# Redesigning a Minibinder against an Antitoxin Domain Protein

The target is an Xre/MbcA/ParS-like toxin-binding domain-containing antitoxin protein from Bacteroidota. The binder is a 63-residue minibinder.

Target sequence: MAKTPAPSKSAAPPKSVAAPKSTTVPARETEDLSALVKKHIKKGASANLLTWVILGGKNFMPKQPVSDFDFLTASDKGITKQSLINLADIMDIPMKDIAILLNVSYKTLGRKQNTDILDSLVSSLSIEIANTIANGLSVFEEADKLNRWLQKENRSMNGKKPIELLSTPTGIKMVNRVLNRIEEGIYT

Starting binder sequence: MDERLSPRSRREARAFLSAAVRIAKAAGGDPAVVDELADAFYAFVPKLRERDRRERRRRGGRR

The predicted pose of the binder on its target:
């Protein structure tokens, strides 16, 4: 075939000119792949920065997070009730609904002062929910659009509301997967 | 202080945050820009909380 004889020899100089332009380094595909990888890494870092803002910024952690490890440290120490109130305010839901998501007693949560530290499992789930909200804010760019989407029954989630899925790590993963697809324009 | 923002003030905080998100995205998620936006947001929220307190006192018949 032409490919076999062309590549073997100097008779393939047009191949070196033609083939590299289209198959080896097509500007669109090579740029798109490298750009997609960089965009994905940058998106993760940006979501972490928005999570930090949602939970209180410098009042939550004195330094911006540089990696997910900073949130692991924060969950081990425990976040404050104030960080949770910040999250509920952005989600525009009552504290009793936040308590339901976290599977904690609303009365117990109500007795805490804003500066009180929440236990590590509650803190970890709160940070994961906040990261999902950060991701959704990046996708919708308007908190009220995100909040309406969270409250609307969704066919992609078997008719459930996305907010109902935020009570478990598995549900959080599913919500984030849908948000990523919306951002890519692949999903409705 | 266990004060939750009023419905009006929560709406305003969300609008501010929404604008901050758009600016941060336009800046490519630059950590320095996000730092400044976070500072502005958490300077704004206490002012909303103070306004809420004044309005509650006014509705209670005293200031």
């Amino acid at each position: 075939m032409a490919k076999t004889p062309a590549p073997s020899k100097s008779a393939a100089p047009p191949k070196s000119v033609a083939a590299p332009k289209s198959t080896t380094v097509p500007a669109r595909e090579t740029e798109d792949l490298s750009a997609l990888v960089k965009k994905h890494i940058k998106k993760g870092a940006s979501a972490n920065l928005l999570t930090w803002v949602i939970l209180g910024g410098k009042n939550f952690m004195p330094k911006q997070p540089v990696s997910d490890f900073d949130f692991l440290t924060a969950s081990d120490k425990g976040i404050t009730k104030q960080s949770l109130i910040n999250l509920a305010d952005i989600m525009d839901i009552p504290m009793k609904d936040i308590a339901i998501l976290l599977n904690v007693s609303y009365k117990t949560l109500g007795r805490k002062q804003n500066t009180d530290i929440l236990d590590s499992l509650v803190s970890s789930l709160s940070i994961e929910i906040a990261n999902t909200i950060a991701n959704g804010l990046s996708v919708f760019e308007e908190a009220d659009k995100l909040n309406r989407w969270l409250q609307k029954e969704n066919r992609s989630m078997n008719g459930k509301k996305p907010i109902e899925l935020l009570s478990t790590p598995t549900g959080i993963k599913m919500v984030n997967r849908v948000l990523n697809r919306i951002e890519e324009g692949i999903y409705t | 202080m266990d004060e939750r923002l009023s419905p009006r003030s929560r709406r305003e905080a969300r609008a501010f945050l929404s604008a901050a998100v758009r600016i941060a995205k336009a800046a490519g998620g630059d950590p320095a820009v996000v730092d400044e936006l976070a500072d502005a947001f958490y300077a704004f929220v206490p002012k909303l909380r103070e306004r809420d307190r004044r309005e509650r006192r006014r509705r209670g018949g005293r200031r």

Every structure and every binding outcome below is computed; none has been measured in the laboratory.

The site is mostly helical, with loops at its edges. Its greasy center includes target residues Leu49, Leu50, Trp52, Val53, Ile90 and Leu137. Around it lie charged residues: Asp89, Asp92, Glu141 and Asp144 are acidic, while Lys58 is basic.

The starting binder meets this surface with an N-terminal loop and two helices. In the loop, Arg4 pairs with target Asp89. On helix 1, Arg10, Arg14, Arg22 and Lys25 face the acidic rim, while Leu17 and Val21 cover greasy residues. On helix 2, Asp35 and Asp39 pair with target Lys58, and Tyr42 reaches the loop around target Gly56. This design is the first current lead.

## 1. R4H + R11W + D35T + D39N

Predicted binding is much reduced, and the starting design remains the current lead. Binder Arg4 had a salt bridge to target Asp89 and a hydrogen bond to the backbone of Ile93, while Arg11 only grazed Asp144. Asp35 and Asp39 both paired with target Lys58. The variant has no reliably modelled pose, so its new contacts cannot be read. One likely factor is that Thr35 and Asn39 carry no negative charge to offer Lys58, though four edits share the result.

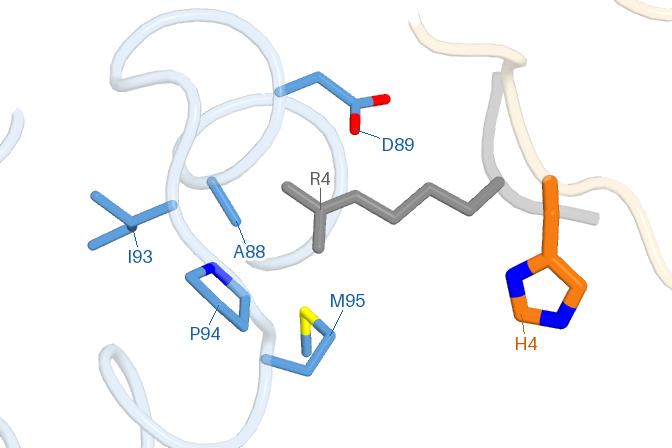
R4H near target Ala88, Asp89, Ile93, Pro94 and Met95, with the old side chain gray, the new one orange and the target blue, laid onto the earlier pose. In every panel, a dashed line is a polar contact in that particular model; the text counts only contacts that most of the models share.

## 2. R10Y + Y42Q

This pair is predicted to be strongly damaging, so the current lead stays. Binder Arg10, on helix 1, paired with target Asp92 and lay against Asp89. Tyr42, on helix 2, packed on Val53 and Gly56 and hydrogen-bonded to the backbone of Val53, Ile54 and Gly56. The model cannot place the variant with confidence. Tyr10 has no positive charge to set against the two aspartates, which may contribute; the trial cannot separate this from the change at position 42.

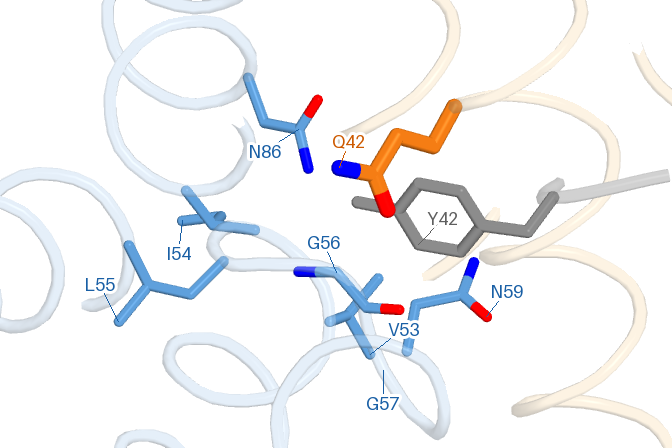
Y42Q laid onto the earlier pose, near target Val53, Ile54, Leu55, Gly56, Gly57, Asn59 and Asn86.

## 3. R14M + R49Q

The double edit is a far poorer predicted binder than the current lead, which is kept. Binder Arg14 sits mid-helix 1, packed on target Ile90, Asp92 and Ala143, with salt bridges to Asp92 and Asp144. Arg49, far along helix 2, had only a glancing contact with target Gln82. No dependable pose emerges for the variant. Met14 is uncharged and cannot form either salt bridge, a plausible reason for the drop.

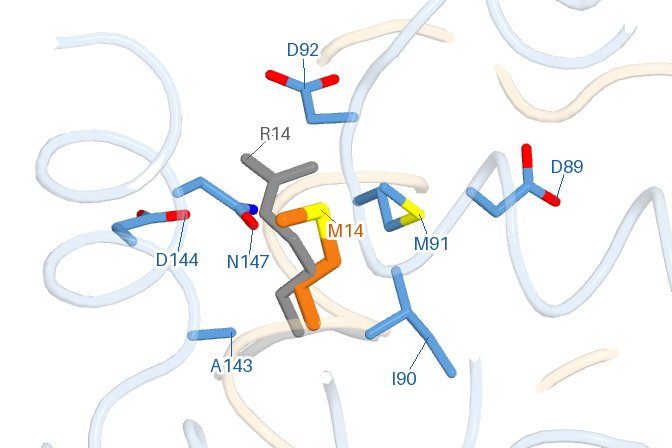
R14M laid onto the earlier pose, near target Asp89, Ile90, Met91, Asp92, Ala143, Asp144 and Asn147.

## 4. L5K + R22N

Predicted binding falls sharply, and the current lead is unchanged. Binder Leu5, in the loop, made slight contact with target Asp89. Arg22, on helix 1, packed on target Glu141 and hydrogen-bonded to its backbone. The variant's placement is too uncertain to show what replaces these contacts. Asn22 is shorter than Arg and may fail to span the same gap, but the share owed to L5K is unknown.

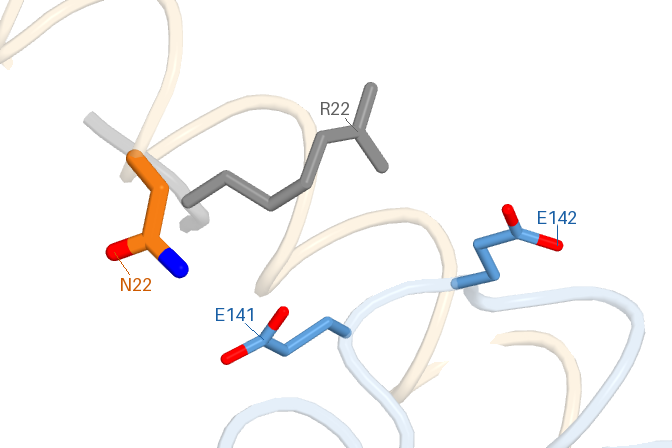
R22N laid onto the earlier pose, near target Glu141 and Glu142.

## 5. L5F + D35E

Together these edits are predicted to be highly damaging, and the lead is not replaced. Here the model does offer a pose, but a different one. Binder Phe5 now packs on target Leu121, away from the original site, and Glu35 has no lasting contact where Asp35 once paired with target Lys58. Phe's larger greasy surface may favor the move to Leu121. Glu35 keeps its negative charge yet loses the pairing, so charge alone does not secure that contact.

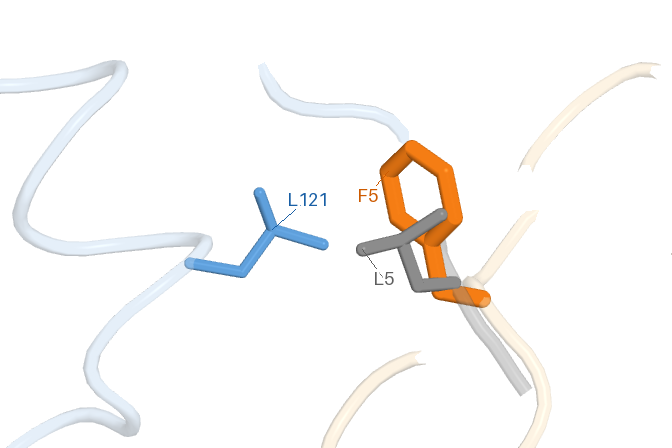
L5F near target Leu121, with the old binder laid onto the new pose.

## 6. R4E + R14H

The variant is a much poorer predicted binder, and the current lead stands. Binder Arg4 and Arg14 both faced acidic residues: Arg4 paired with target Asp89, and Arg14 with Asp92 and Asp144. The model finds no trustworthy arrangement after the edits. Glu4 would put a negative charge beside Asp89, where repulsion is a reasonable suspect, although R14H may matter as much.

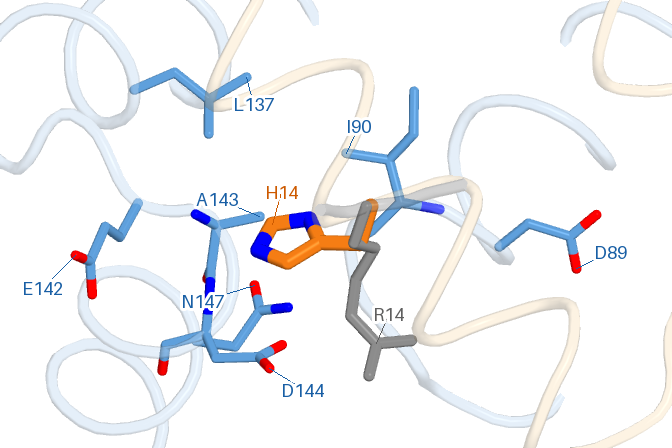
R14H laid onto the earlier pose, near target Asp89, Ile90, Leu137, Glu142, Ala143, Asp144 and Asn147.

## 7. M1K + R10K + D35E + F41W

Predicted binding is again far lower, so the current lead carries on. Binder Met1 had no steady partner, and Phe41 only brushed target Val53. Arg10 paired with target Asp92, and Asp35 with Lys58. The variant's pose is unreliable. Since R10K and D35E both preserve charge, the earlier contacts do not explain the size of the loss, and no single edit can be blamed.

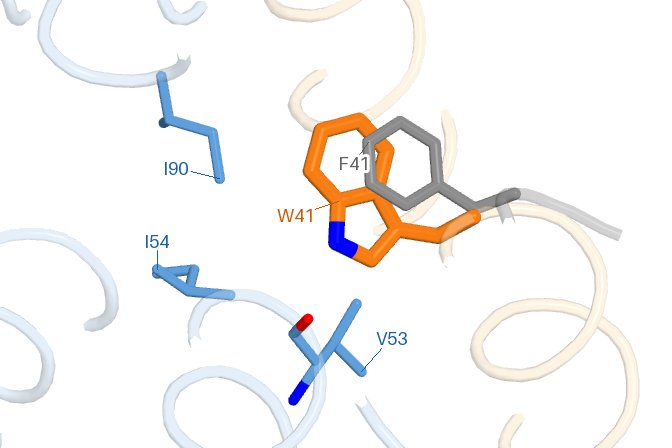
F41W laid onto the earlier pose, near target Val53, Ile54 and Ile90.

## 8. D2S + R11K

Predicted binding is improved, and this variant becomes the current lead. Binder Asp2 had touched target Lys81 and Asn114 only lightly; the backbone of Ser2 now hydrogen-bonds to Asn114. Lys11 has no steady contact. Nearby, Leu5 gains packing and a backbone hydrogen bond to target Asp89. Arg14 gains a hydrogen bond to the backbone of Ile90 but loses its salt bridge with Asp92, and Ser18 no longer packs on Glu142. The firmer loop contacts may explain the gain, but the trial does not divide credit between the edits.

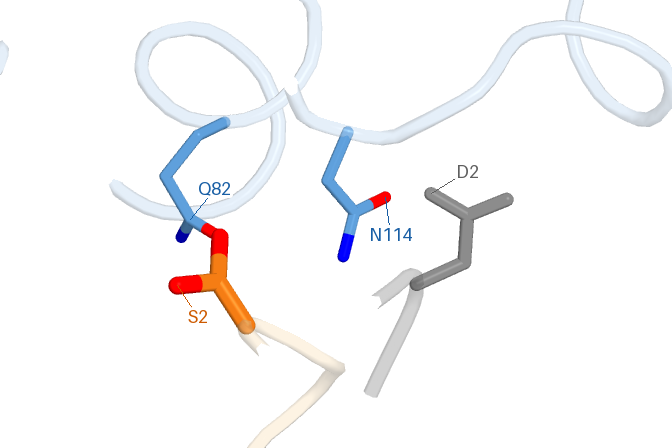
D2S near target Gln82 and Asn114, with the old binder laid onto the new pose.

## 9. S2H + R14H + V21A + P31N

This set is predicted to be severely damaging, and the current lead is retained. Binder Ser2 used its backbone to reach target Asn114. Arg14 paired with Asp144 and hydrogen-bonded to Asn147 and to the backbone of Ile90 and Ala143. Val21 packed on target Leu50 and Leu137, while Pro31 packed on Leu49 and made a backbone hydrogen bond to Gln64. No confident replacement contacts can be described. Ala21 offers less greasy surface than Val, one possible contributor among four.

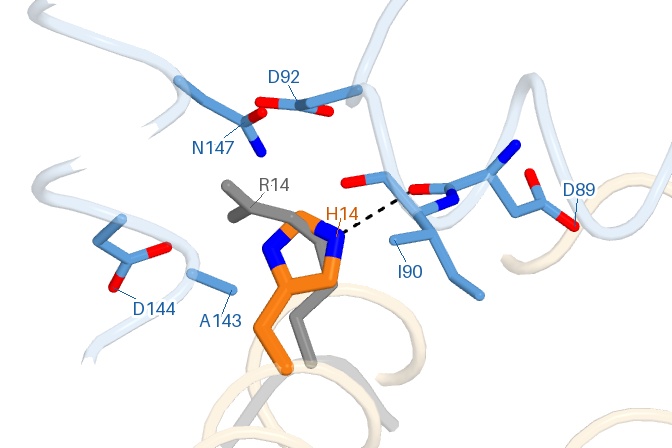
R14H near target Asp89, Ile90, Asp92, Ala143, Asp144 and Asn147.

## 10. R14W + F41W

The two tryptophans make a far poorer predicted binder, and the lead does not change. Binder Arg14 had its salt bridge to target Asp144 and several hydrogen bonds; Phe41 made a marginal contact with Val53. The modelled pose is not dependable. Trp14 is bulky and uncharged, so it cannot replace the salt bridge, which may account for part of the loss.

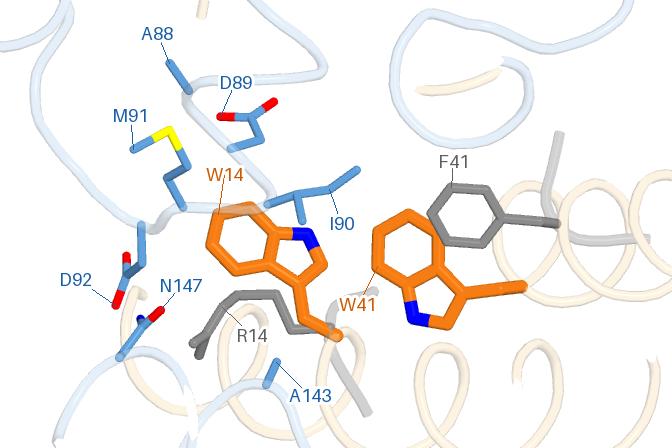
R14W and F41W laid onto the earlier pose, near target Ala88, Asp89, Ile90, Met91, Asp92, Ala143 and Asn147.

## 11. S18E + K25M

Predicted binding is greatly reduced, leaving the current lead in place. Binder Glu18 keeps the hydrogen bond to the backbone of target Ala143 and adds packing on Ala143 and Glu142. Met25 makes no steady contact, whereas Lys25 had a salt bridge to target Glu141 and a hydrogen bond to the backbone of Ser138. Arg14 regains its salt bridge with Asp92 but loses its hydrogen bonds to the backbone of Ile90 and Ala143. Met's lack of charge fits the lost pairing with Glu141, though S18E could also contribute.

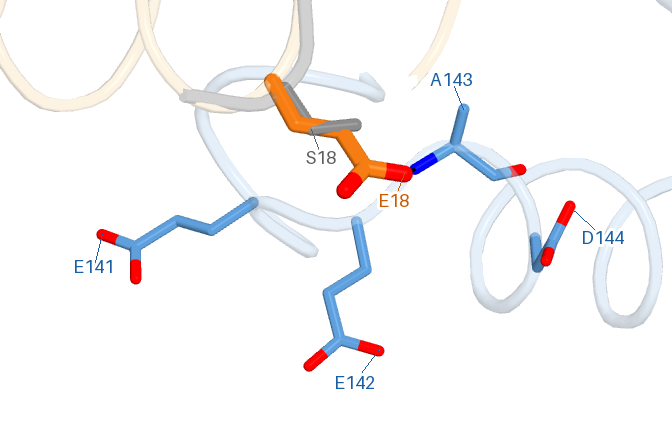
S18E near target Glu141, Glu142, Ala143 and Asp144.

## 12. L17M + Y42N

The pair is predicted to be strongly harmful, and the current lead is kept. The binder shifts on the target. Met17 still packs on target Ile90 but trades Leu137 for Val53 and Ile54. Asn42 keeps only the hydrogen bond to the backbone of Gly56, losing Tyr42's packing and its other two hydrogen bonds. Elsewhere, Leu5 loses its backbone hydrogen bond to Asp89, while Arg14 regains Asp92 but loses two backbone partners. Asn's smaller side chain may cover too little of the Gly56 loop, but L17M is not excluded as a cause.

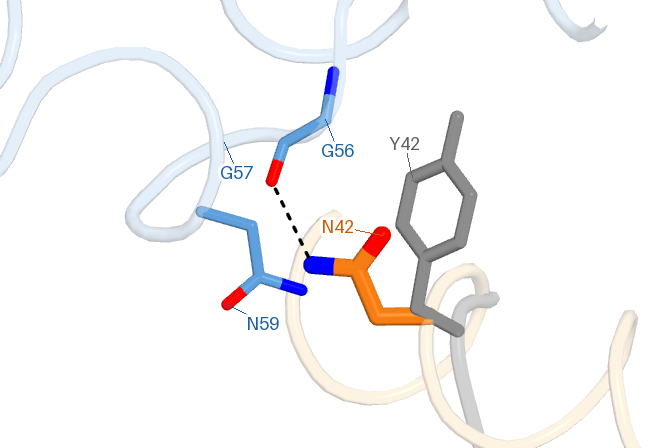
Y42N near target Gly56, Gly57 and Asn59, with the old binder laid onto the new pose.

## 13. R4Q + A38S + Y42Q + G61E

This variant is a better predicted binder and becomes the current lead. Binder Gln4 gives up Arg4's salt bridge but hydrogen-bonds to target Asp89 and to the backbone of Ile93 and Met95. Ser38 packs on Val53 as well as Trp52. Gln42 retains the hydrogen bond to the backbone of Val53, loses those to Ile54 and Gly56, and packs on Gly56 and Gly57. Phe41 gains packing on Val53, and Arg14 recovers its salt bridge with Asp92. Glu61 has no steady contact. Gln4's polar side chain suits this mixed surface, a possible source of the gain, but the four edits are not isolated.

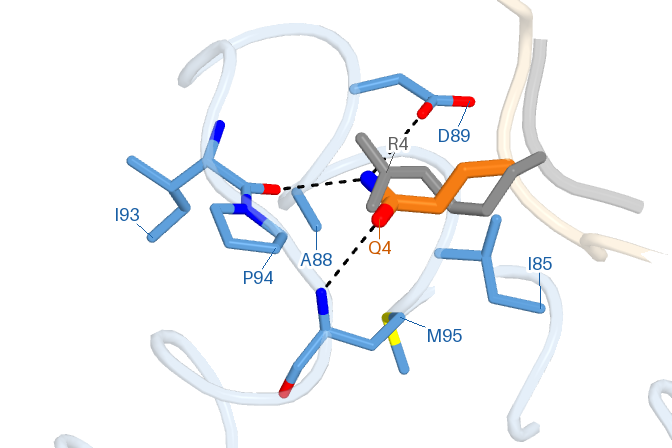
R4Q near target Ile85, Ala88, Asp89, Ile93, Pro94 and Met95.

## 14. S38A + Q42W

Predicted binding is essentially unchanged, and the current lead is not replaced. Binder Ala38 packs on target Trp52 and Val53 just as Ser38 did. Trp42 keeps the hydrogen bond to the backbone of Val53 and packs on Val53, Gly56 and Asn86, giving up Gly57. Asp39 now packs on Lys58, but Phe41 loses its packing on Val53. Trp's broad aromatic surface may offset that loss, so the pair appears tolerated.

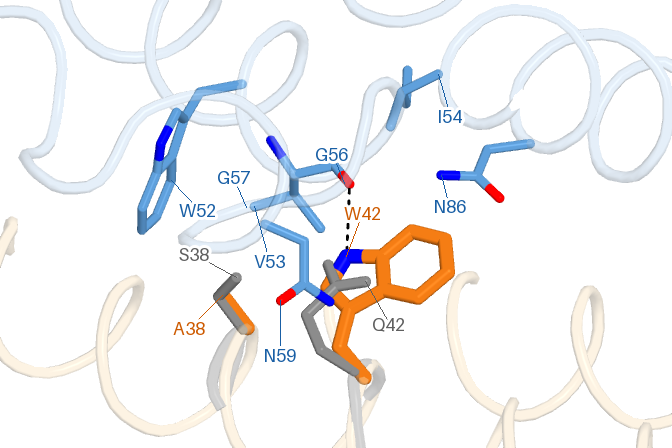
S38A and Q42W near target Trp52, Val53, Ile54, Gly56, Gly57, Asn59 and Asn86.

## 15. Q4F + R10Y

Predicted binding is much reduced, and the current lead remains. Binder Gln4 hydrogen-bonded to target Asp89 and to the backbone of Ile93 and Met95, while Arg10 paired with Asp92 and packed on Asp89. The variant yields no pose firm enough to interpret. Phe4's side chain cannot hydrogen-bond as Gln's did, a likely handicap, though the loss of charge at position 10 is an equally open explanation.

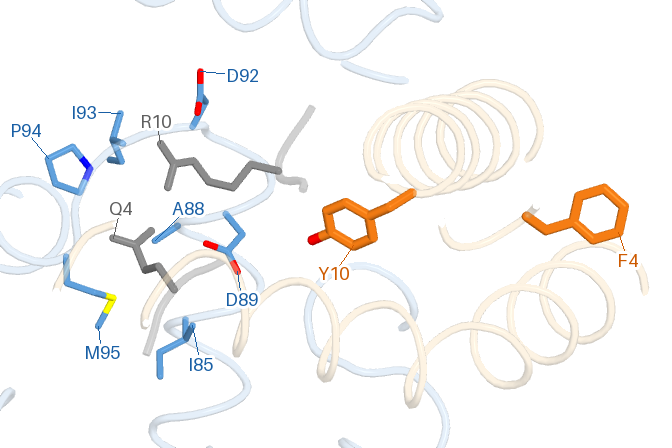
Q4F and R10Y laid onto the earlier pose, near target Ile85, Ala88, Asp89, Asp92, Ile93, Pro94 and Met95.

## The overall best design

The best predicted binder is the variant from trial 13, which carries D2S + R11K + R4Q + A38S + Y42Q + G61E relative to the start.

Final binder sequence: MSEQLSPRSRKEARAFLSAAVRIAKAAGGDPAVVDELSDAFQAFVPKLRERDRRERRRRGERR

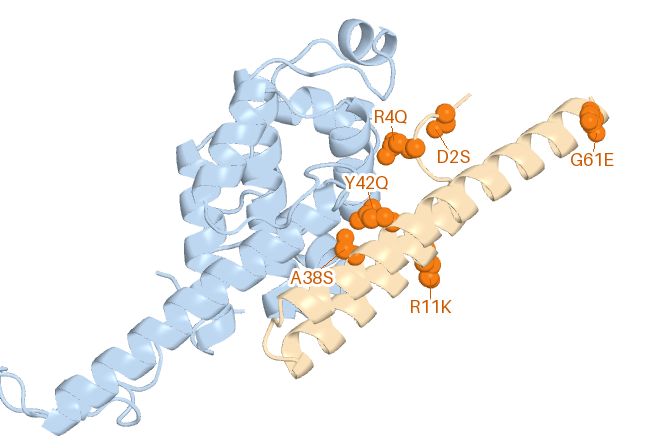
The whole final complex, with the target pale blue, the binder pale orange and the side chains that differ from the start shown as orange spheres.

## What this target wants from a binder

The predictions favor positive charge on helix 1 against the target's acidic rim. Arg14 is the most consistent case: Met, His and Trp all accompany large losses, though never as lone edits. Arg10 also looks worth keeping; even Lys appears only in a much poorer combination. Arg22 and Lys25 serve the Glu141 region, with one joint trial each behind them.

Between these charges, Leu17 and Val21 supply greasy contact, as do Pro31 and Val34 on helix 2. Asp35 and Asp39 answer target Lys58. At position 35, neither uncharged Thr nor longer Glu appears in a successful combination.

In the loop, position 4 favors a polar side chain able to hydrogen-bond near Asp89; Gln is in the best design, while His, Glu and Phe appear only in much poorer ones. Leu5 is best left alone on present evidence. Position 38 accepts small residues, Ser or Ala. Position 42 is more flexible: Tyr, Gln and Trp all occur in well-ranked designs, while Asn does not.

What the predictions advise against is removing helix 1's positive charges, placing an acid beside Asp89, or swapping several contact residues at once. Because every trial combined edits, these remain preferences to test one at a time, not settled rules.